Biochemist: A phenylalanine on one of the target's strands stands out at this site, because both a helix and a strand of the binder lean on it. The target is a RelE-family toxin from a Lactobacillales toxin-antitoxin system, and the binder is a 63-residue minibinder.

Target sequence: MEKPEFETYKRPNGHDEFDEWLQQLPIKDRAKLLQVITDTQDQGLLVAQRMTWVKKIASAKNVYELRSKVSSNIQRALYFHVKGPNVAVKFN

Starting binder: MIDYSKLSLEEVLDLIRNEKSPEIGAEMLPAFTDENPEFFPEVFDALSDRFPGVPFLMPRLPQ

Predicted starting complex, target first:
Amino acid sequence: MEKPEFETYKRPNGHDEFDEWLQQLPIKDRAKLLQVITDTQDQGLLVAQRMTWVKKIASAKNVYELRSKVSSNIQRALYFHVKGPNVAVKFN
Amino acid sequence: MIDYSKLSLEEVLDLIRNEKSPEIGAEMLPAFTDENPEFFPEVFDALSDRFPGVPFLMPRLPQ
């Protein structure tokens, strides 16, 4: 199925670095990024690529970039698909 | 050409620690951990430590 559910990864020590990164973003940038994540989950990856919310990275296998923009501020996250239960990704 | 799924943990960690491209580093992680899922935390930690300013996110496909 092409409708992903994004998760973040919580380390065994309790840190969820993606969530920590999100909390540091300006309110408008965070809201837009969360909206793009939600729209990608709802509409699926094919639509997301057409809408430029997601871009396949040509230089790597199974690596994609999720993008959001508010005015001149662009937020980007790399993601990849894993087998079995997905593990949320830590950043920073 | 390297088949990451056939490497040892230490070989994968060494490759990630020396990789300059966050995209190639991100490729290595699922290529190895899909066949070696018990090592996902260690490999993810190495990837994050190598590229600390890069946000990584993973989609989960509905079952």
């Amino acid at each position: 199925m092409e409708k992903p559910e994004f998760e973040t990864y919580k380390r065994p020590n309790g840190h969820d670095e993606f969530d920590e990164w999100l909390q540091q973003l300006p309110i408008k940038d965070r809201a837009k990024l969360l909206q793009v994540i939600t729209d990608t989950q709802d509409q699926g990856l094919l639509v997301a690529q057409r809408m430029t919310w997601v871009k396949k990275i040509a230089s790597a296998k199974n690596v994609y970039e999720l993008r959001s923009k508010v005015s001149s501020n662009i937020q980007r996250a790399l993601y990849f698909h894993v087998k079995g239960p997905n593990v949320a990704v830590k950043f920073n | 050409m390297i088949d990451y799924s056939k490497l040892s943990l230490e070989e994968v960690l060494d490759l990630i620690r020396n990789e300059k491209s966050p995209e190639i580093g991100a490729e290595m992680l699922p290529a190895f951990t899909d066949e070696n899922p018990e090592f996902f935390p260690e490999v993810f930690d190495a990837l994050s430590d190598r590229f600390p300013g890069v946000p990584f996110l993973m989609p989960r496909l509905p079952q």

Structural biologist: That is the target's F80. The binder's second and third helices rest on the target, and its strand pairs with the target's strands. All structures and binding effects here are computed, not measured.

Biochemist: Each mutant builds on the parent, the best design so far. Take F40M+F56L, where binder F40 touches target Y9 and binder F56 touches target L78. Does it lose affinity?

Structural biologist: No, predicted affinity is preserved, and the parent stays. M40 still meets Y9, but the pose shifts: L56 packs against target K90 and pairs with its backbone, while binder D49 loses its salt bridge to target R11. The gains and losses may cancel.

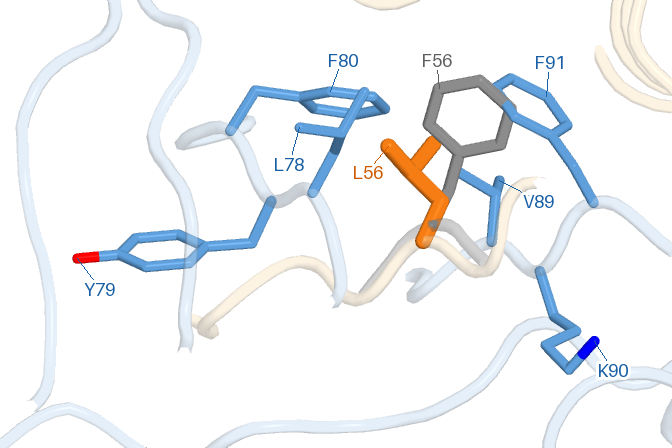
F56L near target L78 and K90, with the old side chain gray, the new one orange and target residues blue. These views use one predicted model apiece and draw its polar contacts as dashes; the text goes by what most predictions agree on, which may be fewer bonds.

Biochemist: Binder S48 grazes target R11, while binder M58 pairs with the backbone of target E7 and touches F80, V82 and V89. Does S48L+M58I hurt binding?

Structural biologist: No, it is predicted to help, and this becomes the parent. L48 reaches target Y9, R11 and E17, while I58 retains the E7 and V82 contacts. Binder P41 and D45 gain hydrogen bonds to Y9, though D45 loses its R11 salt bridge. Leucine plausibly covers surface that serine leaves bare, but neither swap is isolated.

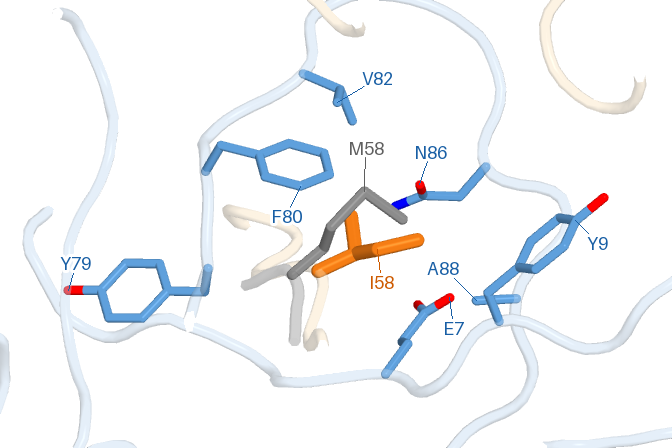
M58I among target E7, F80 and V82.

Biochemist: Binder P22 brushes target L78, and L48 lies against target Y9, R11 and E17. Does P22E+L48F raise, lower or preserve binding?

Structural biologist: It lowers predicted binding sharply, leaving no reliable pose. The ring may crowd a space that suits leucine, or glutamate may sit poorly near the greasy L78.

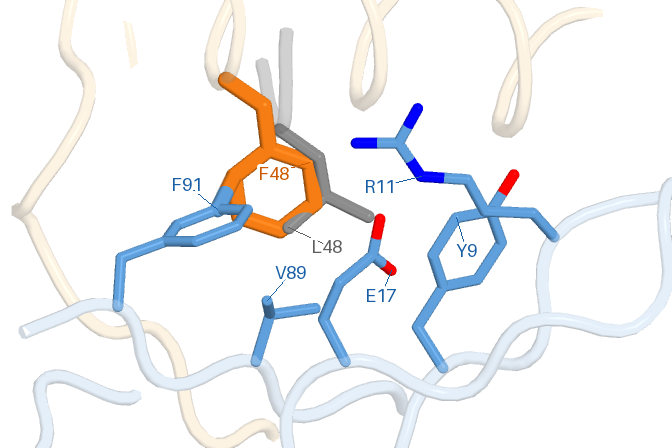
L48F beside target Y9, R11 and E17.

Biochemist: Binder E23 touches target I57 and L78. The binder's own L57 contacts target F6, F18, A77 and F91, and pairs with the L78 backbone. With E23Y+L57E, would binding suffer?

Structural biologist: Yes, modelled binding suffers. The pose shifts, and Y23 adds target F91, but E57 touches only target F6 and E7, losing the L78 pairing. A charge among hydrophobic side chains is the likelier culprit, though tyrosine could contribute.

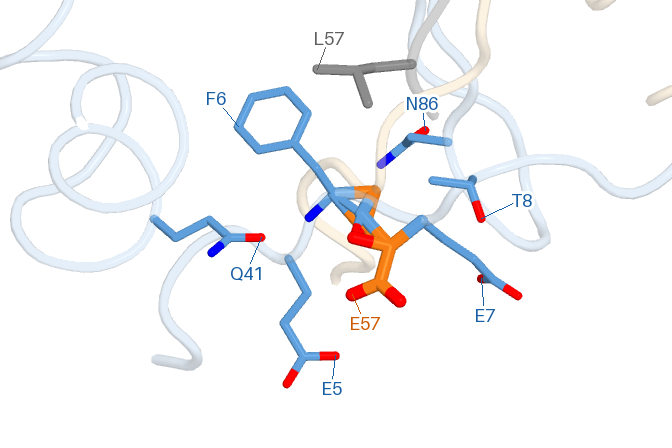
L57E near target F6 and E7, with the old binder laid onto the new pose.

Biochemist: Binder D34 packs against target K83 and hydrogen-bonds to its backbone, while binder F44 touches target Y9 and F80. Does D34N+F44M make the binder stick better?

Structural biologist: No, predicted binding is worse. Both new residues keep those contacts, while binder P41 loses its bond to Y9 and binder R60 gains one to target N86. Removing a negative charge beside lysine might matter, but the contacts offer no clear explanation.

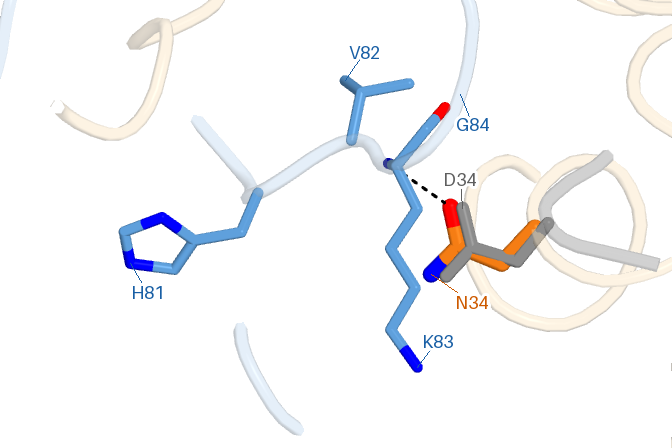
D34N beside target V82, K83 and G84.

Biochemist: Binder A26 touches target V63 and F80, and D34 sits against target K83. What does A26Q+D34W do to affinity?

Structural biologist: Predicted affinity plunges, and the complex cannot be modelled with confidence. Glutamine brings a polar group to a hydrophobic patch, and tryptophan puts bulk against the K83 loop. Either could be responsible.

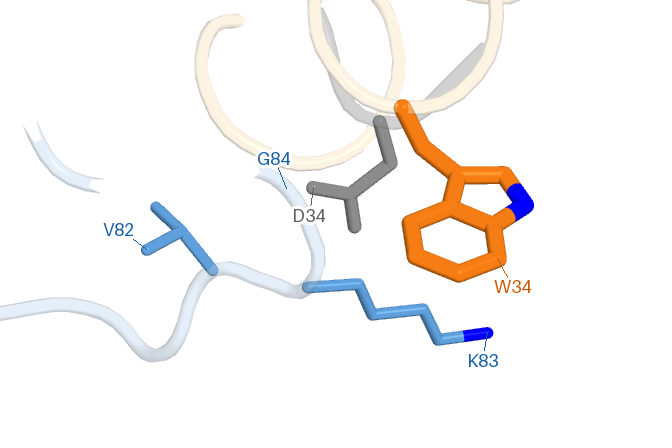
D34W near target K83 and G84, with the mutant laid onto the parent's pose.

Biochemist: With A26L alone, at that same contact with target V63 and F80, does the binder lose affinity?

Structural biologist: No, it gains predicted affinity and becomes the parent. L26 keeps both neighbors and adds target L78 and Y79. Leucine probably fills hydrophobic space that alanine cannot reach, outweighing losses elsewhere, including D34's bond to the K83 backbone.

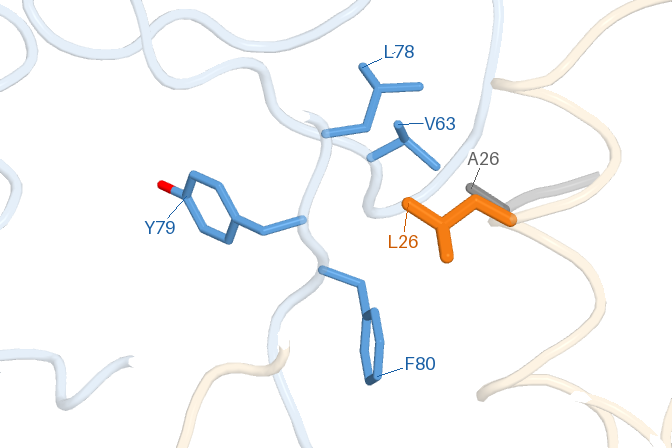
A26L among target V63, L78, Y79 and F80.

Biochemist: Binder L29 rests on target F80, while binder L61 skims target E2, V82, G84 and A88. Does L29F+L61M hurt binding?

Structural biologist: Yes, it hurts computed binding. F29 still touches F80, and M61 finds no stable partner. The ring adds no new neighbors, but such small contact changes do not explain the decline well.

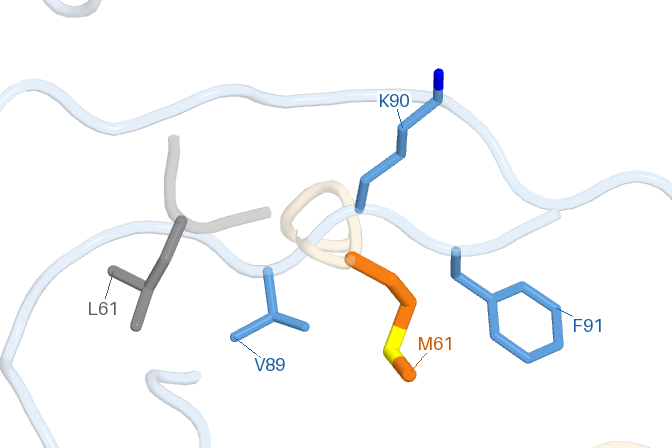
L61M with target V89, K90 and F91, the old binder laid onto the new pose.

Biochemist: Binder L57 now contacts target F6, F18, I37 and A77, and still pairs with L78. Does L57R raise, lower or preserve binding?

Structural biologist: It lowers predicted binding drastically, and no convincing pose emerges. This swap stands alone, so the effect belongs to arginine, whose long, charged side chain presumably cannot settle in that hydrophobic pocket.

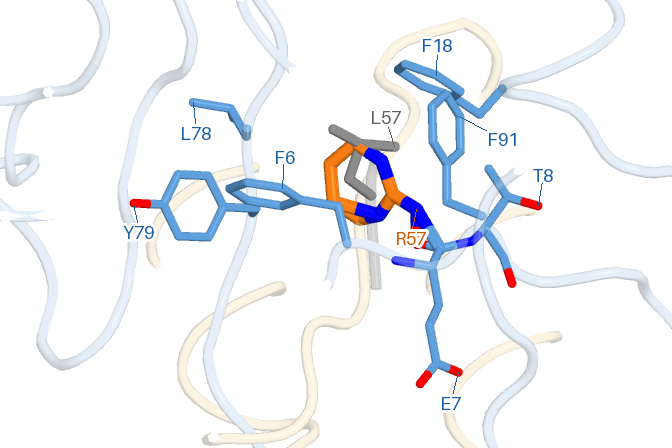
L57R near target F6, F18 and L78.

Biochemist: Binder P30 lies on target F80, and binder P41 only grazes target Y9. Would binding suffer with P30T+P41L?

Structural biologist: No, it is expected to hold steady, so the parent stays. T30 keeps F80. L41 and binder D45 pack against Y9 while binder F40 leaves it, which looks like an even trade.

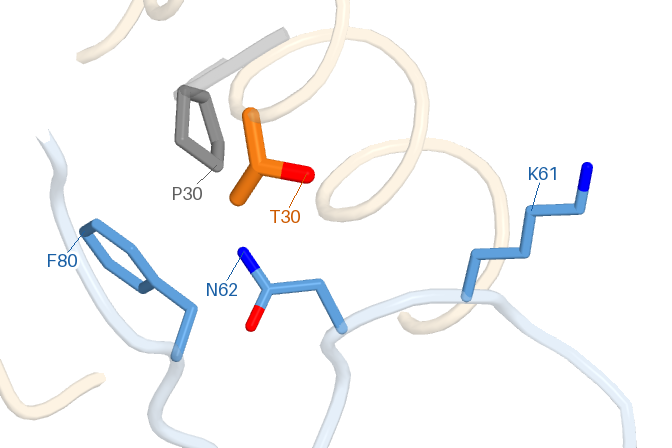
P30T beside target K61, N62 and F80.

Biochemist: Binder L26 touches target V63, L78, Y79 and F80. Binder E27 packs against target A60 and K61, hydrogen-bonding to the K61 backbone. Does L26F+E27Q make the binder stick better?

Structural biologist: No, predicted binding is far worse, with no trustworthy pose. Phenylalanine may overfill the space leucine fits, or losing the charge near K61 may be costly. This pair cannot separate those explanations.

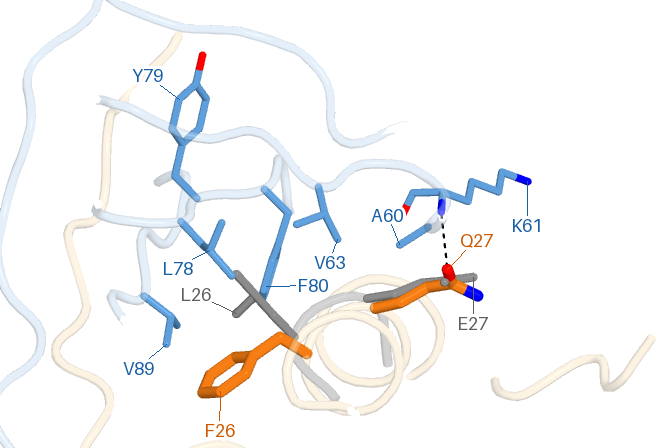
L26F+E27Q near target A60, K61, V63 and F80.

Biochemist: E27 sits at that A60 and K61 loop, and binder F40 touches target Y9, F80 and F91. What does E27F+F40M do to affinity?

Structural biologist: It greatly lowers predicted affinity, and the binder's placement becomes uncertain. F40M is tolerated alongside F56L in the starting design, so suspicion falls on E27F, whose ring cannot replace glutamate's hydrogen bond. The parents differ, though, so that remains an inference.

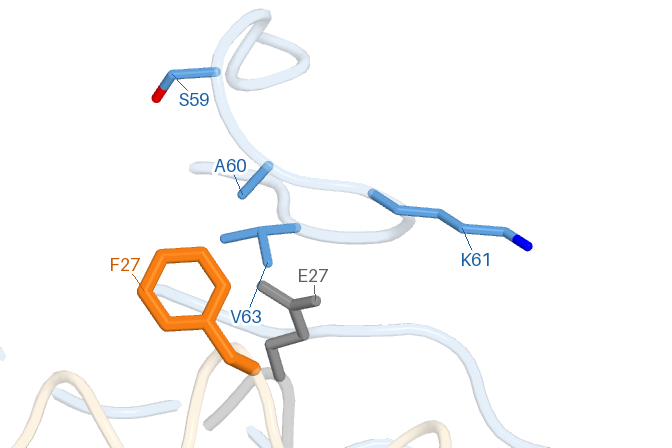
E27F beside target S59, A60 and K61.

Biochemist: Consider L57Y, where the binder's leucine meets target F6, F18, I37 and A77. Does this mutant lose affinity?

Structural biologist: Yes, the predicted loss is large, with no dependable pose. Tyrosine is uncharged but bulky and polar at its tip. Together with glutamate and arginine, it suggests that this pocket selects for both size and hydrophobicity.

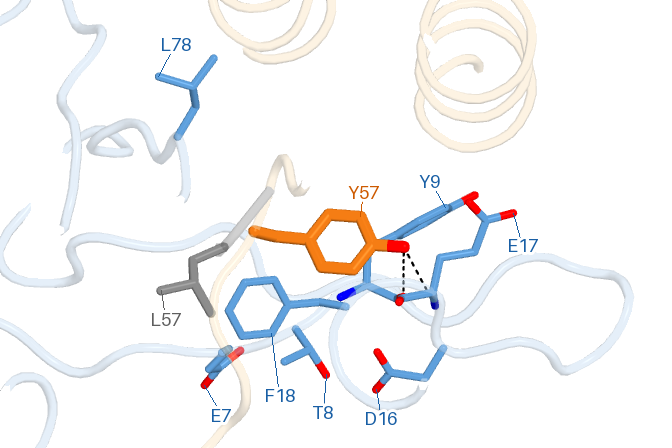
L57Y near target T8, F18 and L78.

Biochemist: Binder D49 forms a salt bridge with target R11, and L61 lightly touches target E2, V82, G84 and A88. Does D49A+L61F hurt binding?

Structural biologist: Yes, it is predicted to hurt. A49 loses steady contact, F61 packs against V82, and binder D45 takes over the R11 bridge. That replacement may be inadequate, but the bridge also disappears in F40M+F56L without a net cost, so F61 could be responsible.

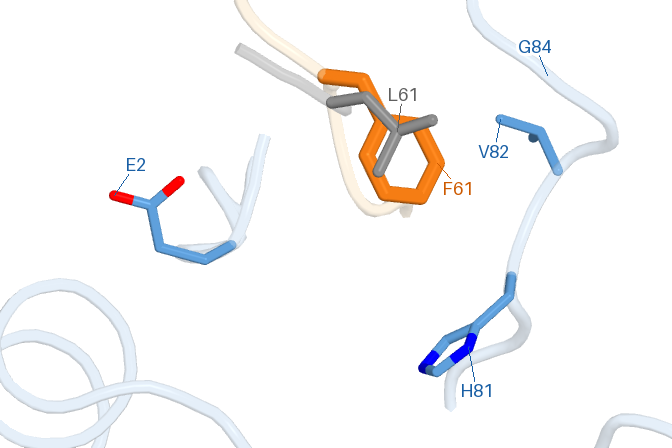
L61F near target E2, H81, V82 and G84.

Biochemist: Binder P30 touches target F80, and binder P59 touches target F6, Y79 and F80. Does P30S+P59A raise, lower or preserve binding?

Structural biologist: It raises predicted binding greatly, making this the parent. S30 keeps F80 and hydrogen-bonds to target N62. A59 packs against target F6, Y79 and H81 and forms backbone hydrogen bonds with F80 and V82, while binder D34 gains a salt bridge to K83. Alanine has the backbone NH that proline lacks, which probably extends the strand pairing, though serine may share the credit.

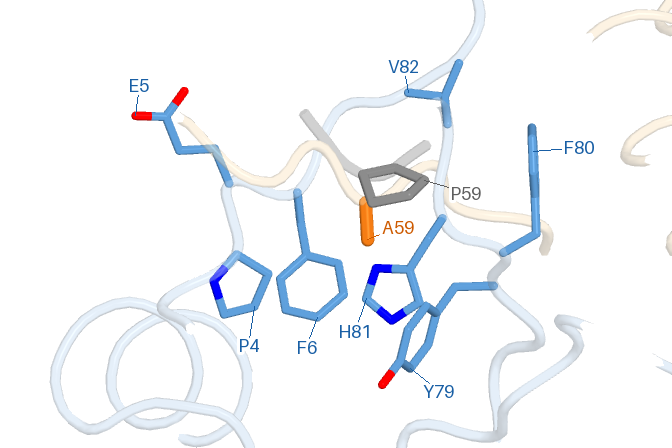
P59A among target F6, Y79, F80, H81 and V82.

Biochemist: Binder F44 touches target Y9 and F80. Binder R60 pairs with the target's E5 backbone, bridges to E7, touches V82 and hydrogen-bonds to the G84 backbone. Would binding suffer with F44N+R60A?

Structural biologist: No, modelled binding holds steady, and the parent stays. N44 keeps Y9, and A60 keeps the E5 pairing and touches target V87. The salt bridges to E7 and K83 disappear, but binder L61 pairs with the V82 backbone, perhaps compensating.

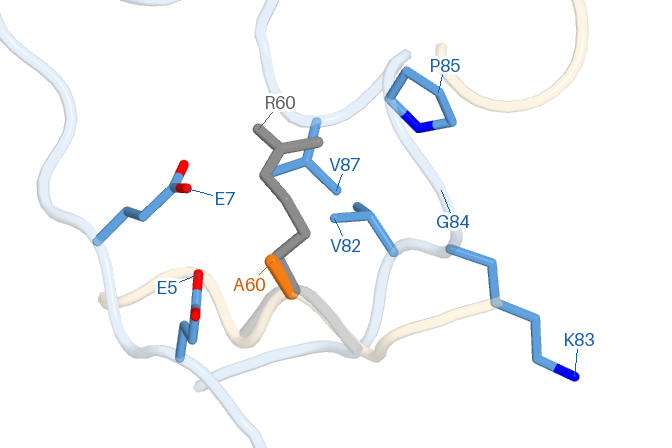
R60A near target E5, E7, V82 and V87.

Biochemist: Which design comes out best overall?

Structural biologist: The one carrying A26L+P30S+S48L+M58I+P59A. It is predicted to bind far better than the start, with a confidently modelled interface.

Its sequence: MIDYSKLSLEEVLDLIRNEKSPEIGLEMLSAFTDENPEFFPEVFDALLDRFPGVPFLIARLPQ

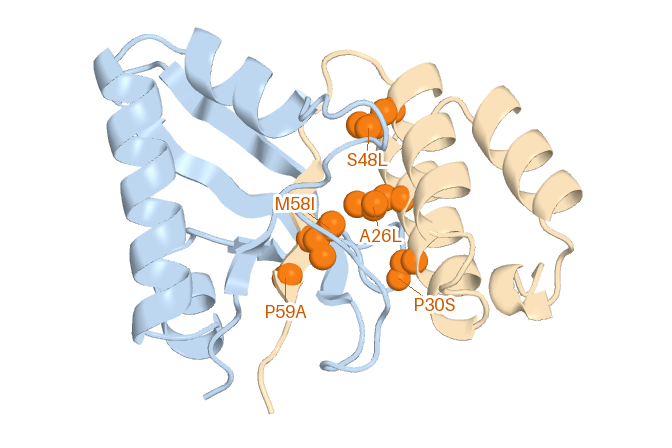
The final complex, with the target pale blue, the binder pale orange and side chains differing from the start as orange spheres.

Biochemist: What does this target want from a binder?

Structural biologist: The predictions favor backbone pairing along binder residues 55 to 60, anchored by hydrophobic side chains. The clearest preferences are leucine at binder 57, against target F6 and F18, and leucine at binder 26, against target V63, L78, Y79 and F80. Paired swaps also support leucine at binder 48 near target Y9, isoleucine at 58, serine at 30 facing target N62, and alanine at 59 with its backbone NH available.

They favor, less firmly, keeping binder E27, D34 and D49 beside target K61, K83 and R11. Binder 40, 44 and 60 tolerate change in some combinations. Avoid charge or tyrosine at binder 57, and be wary of proline at 59, glutamine at 26, and large rings at 26, 27, 34 and 48.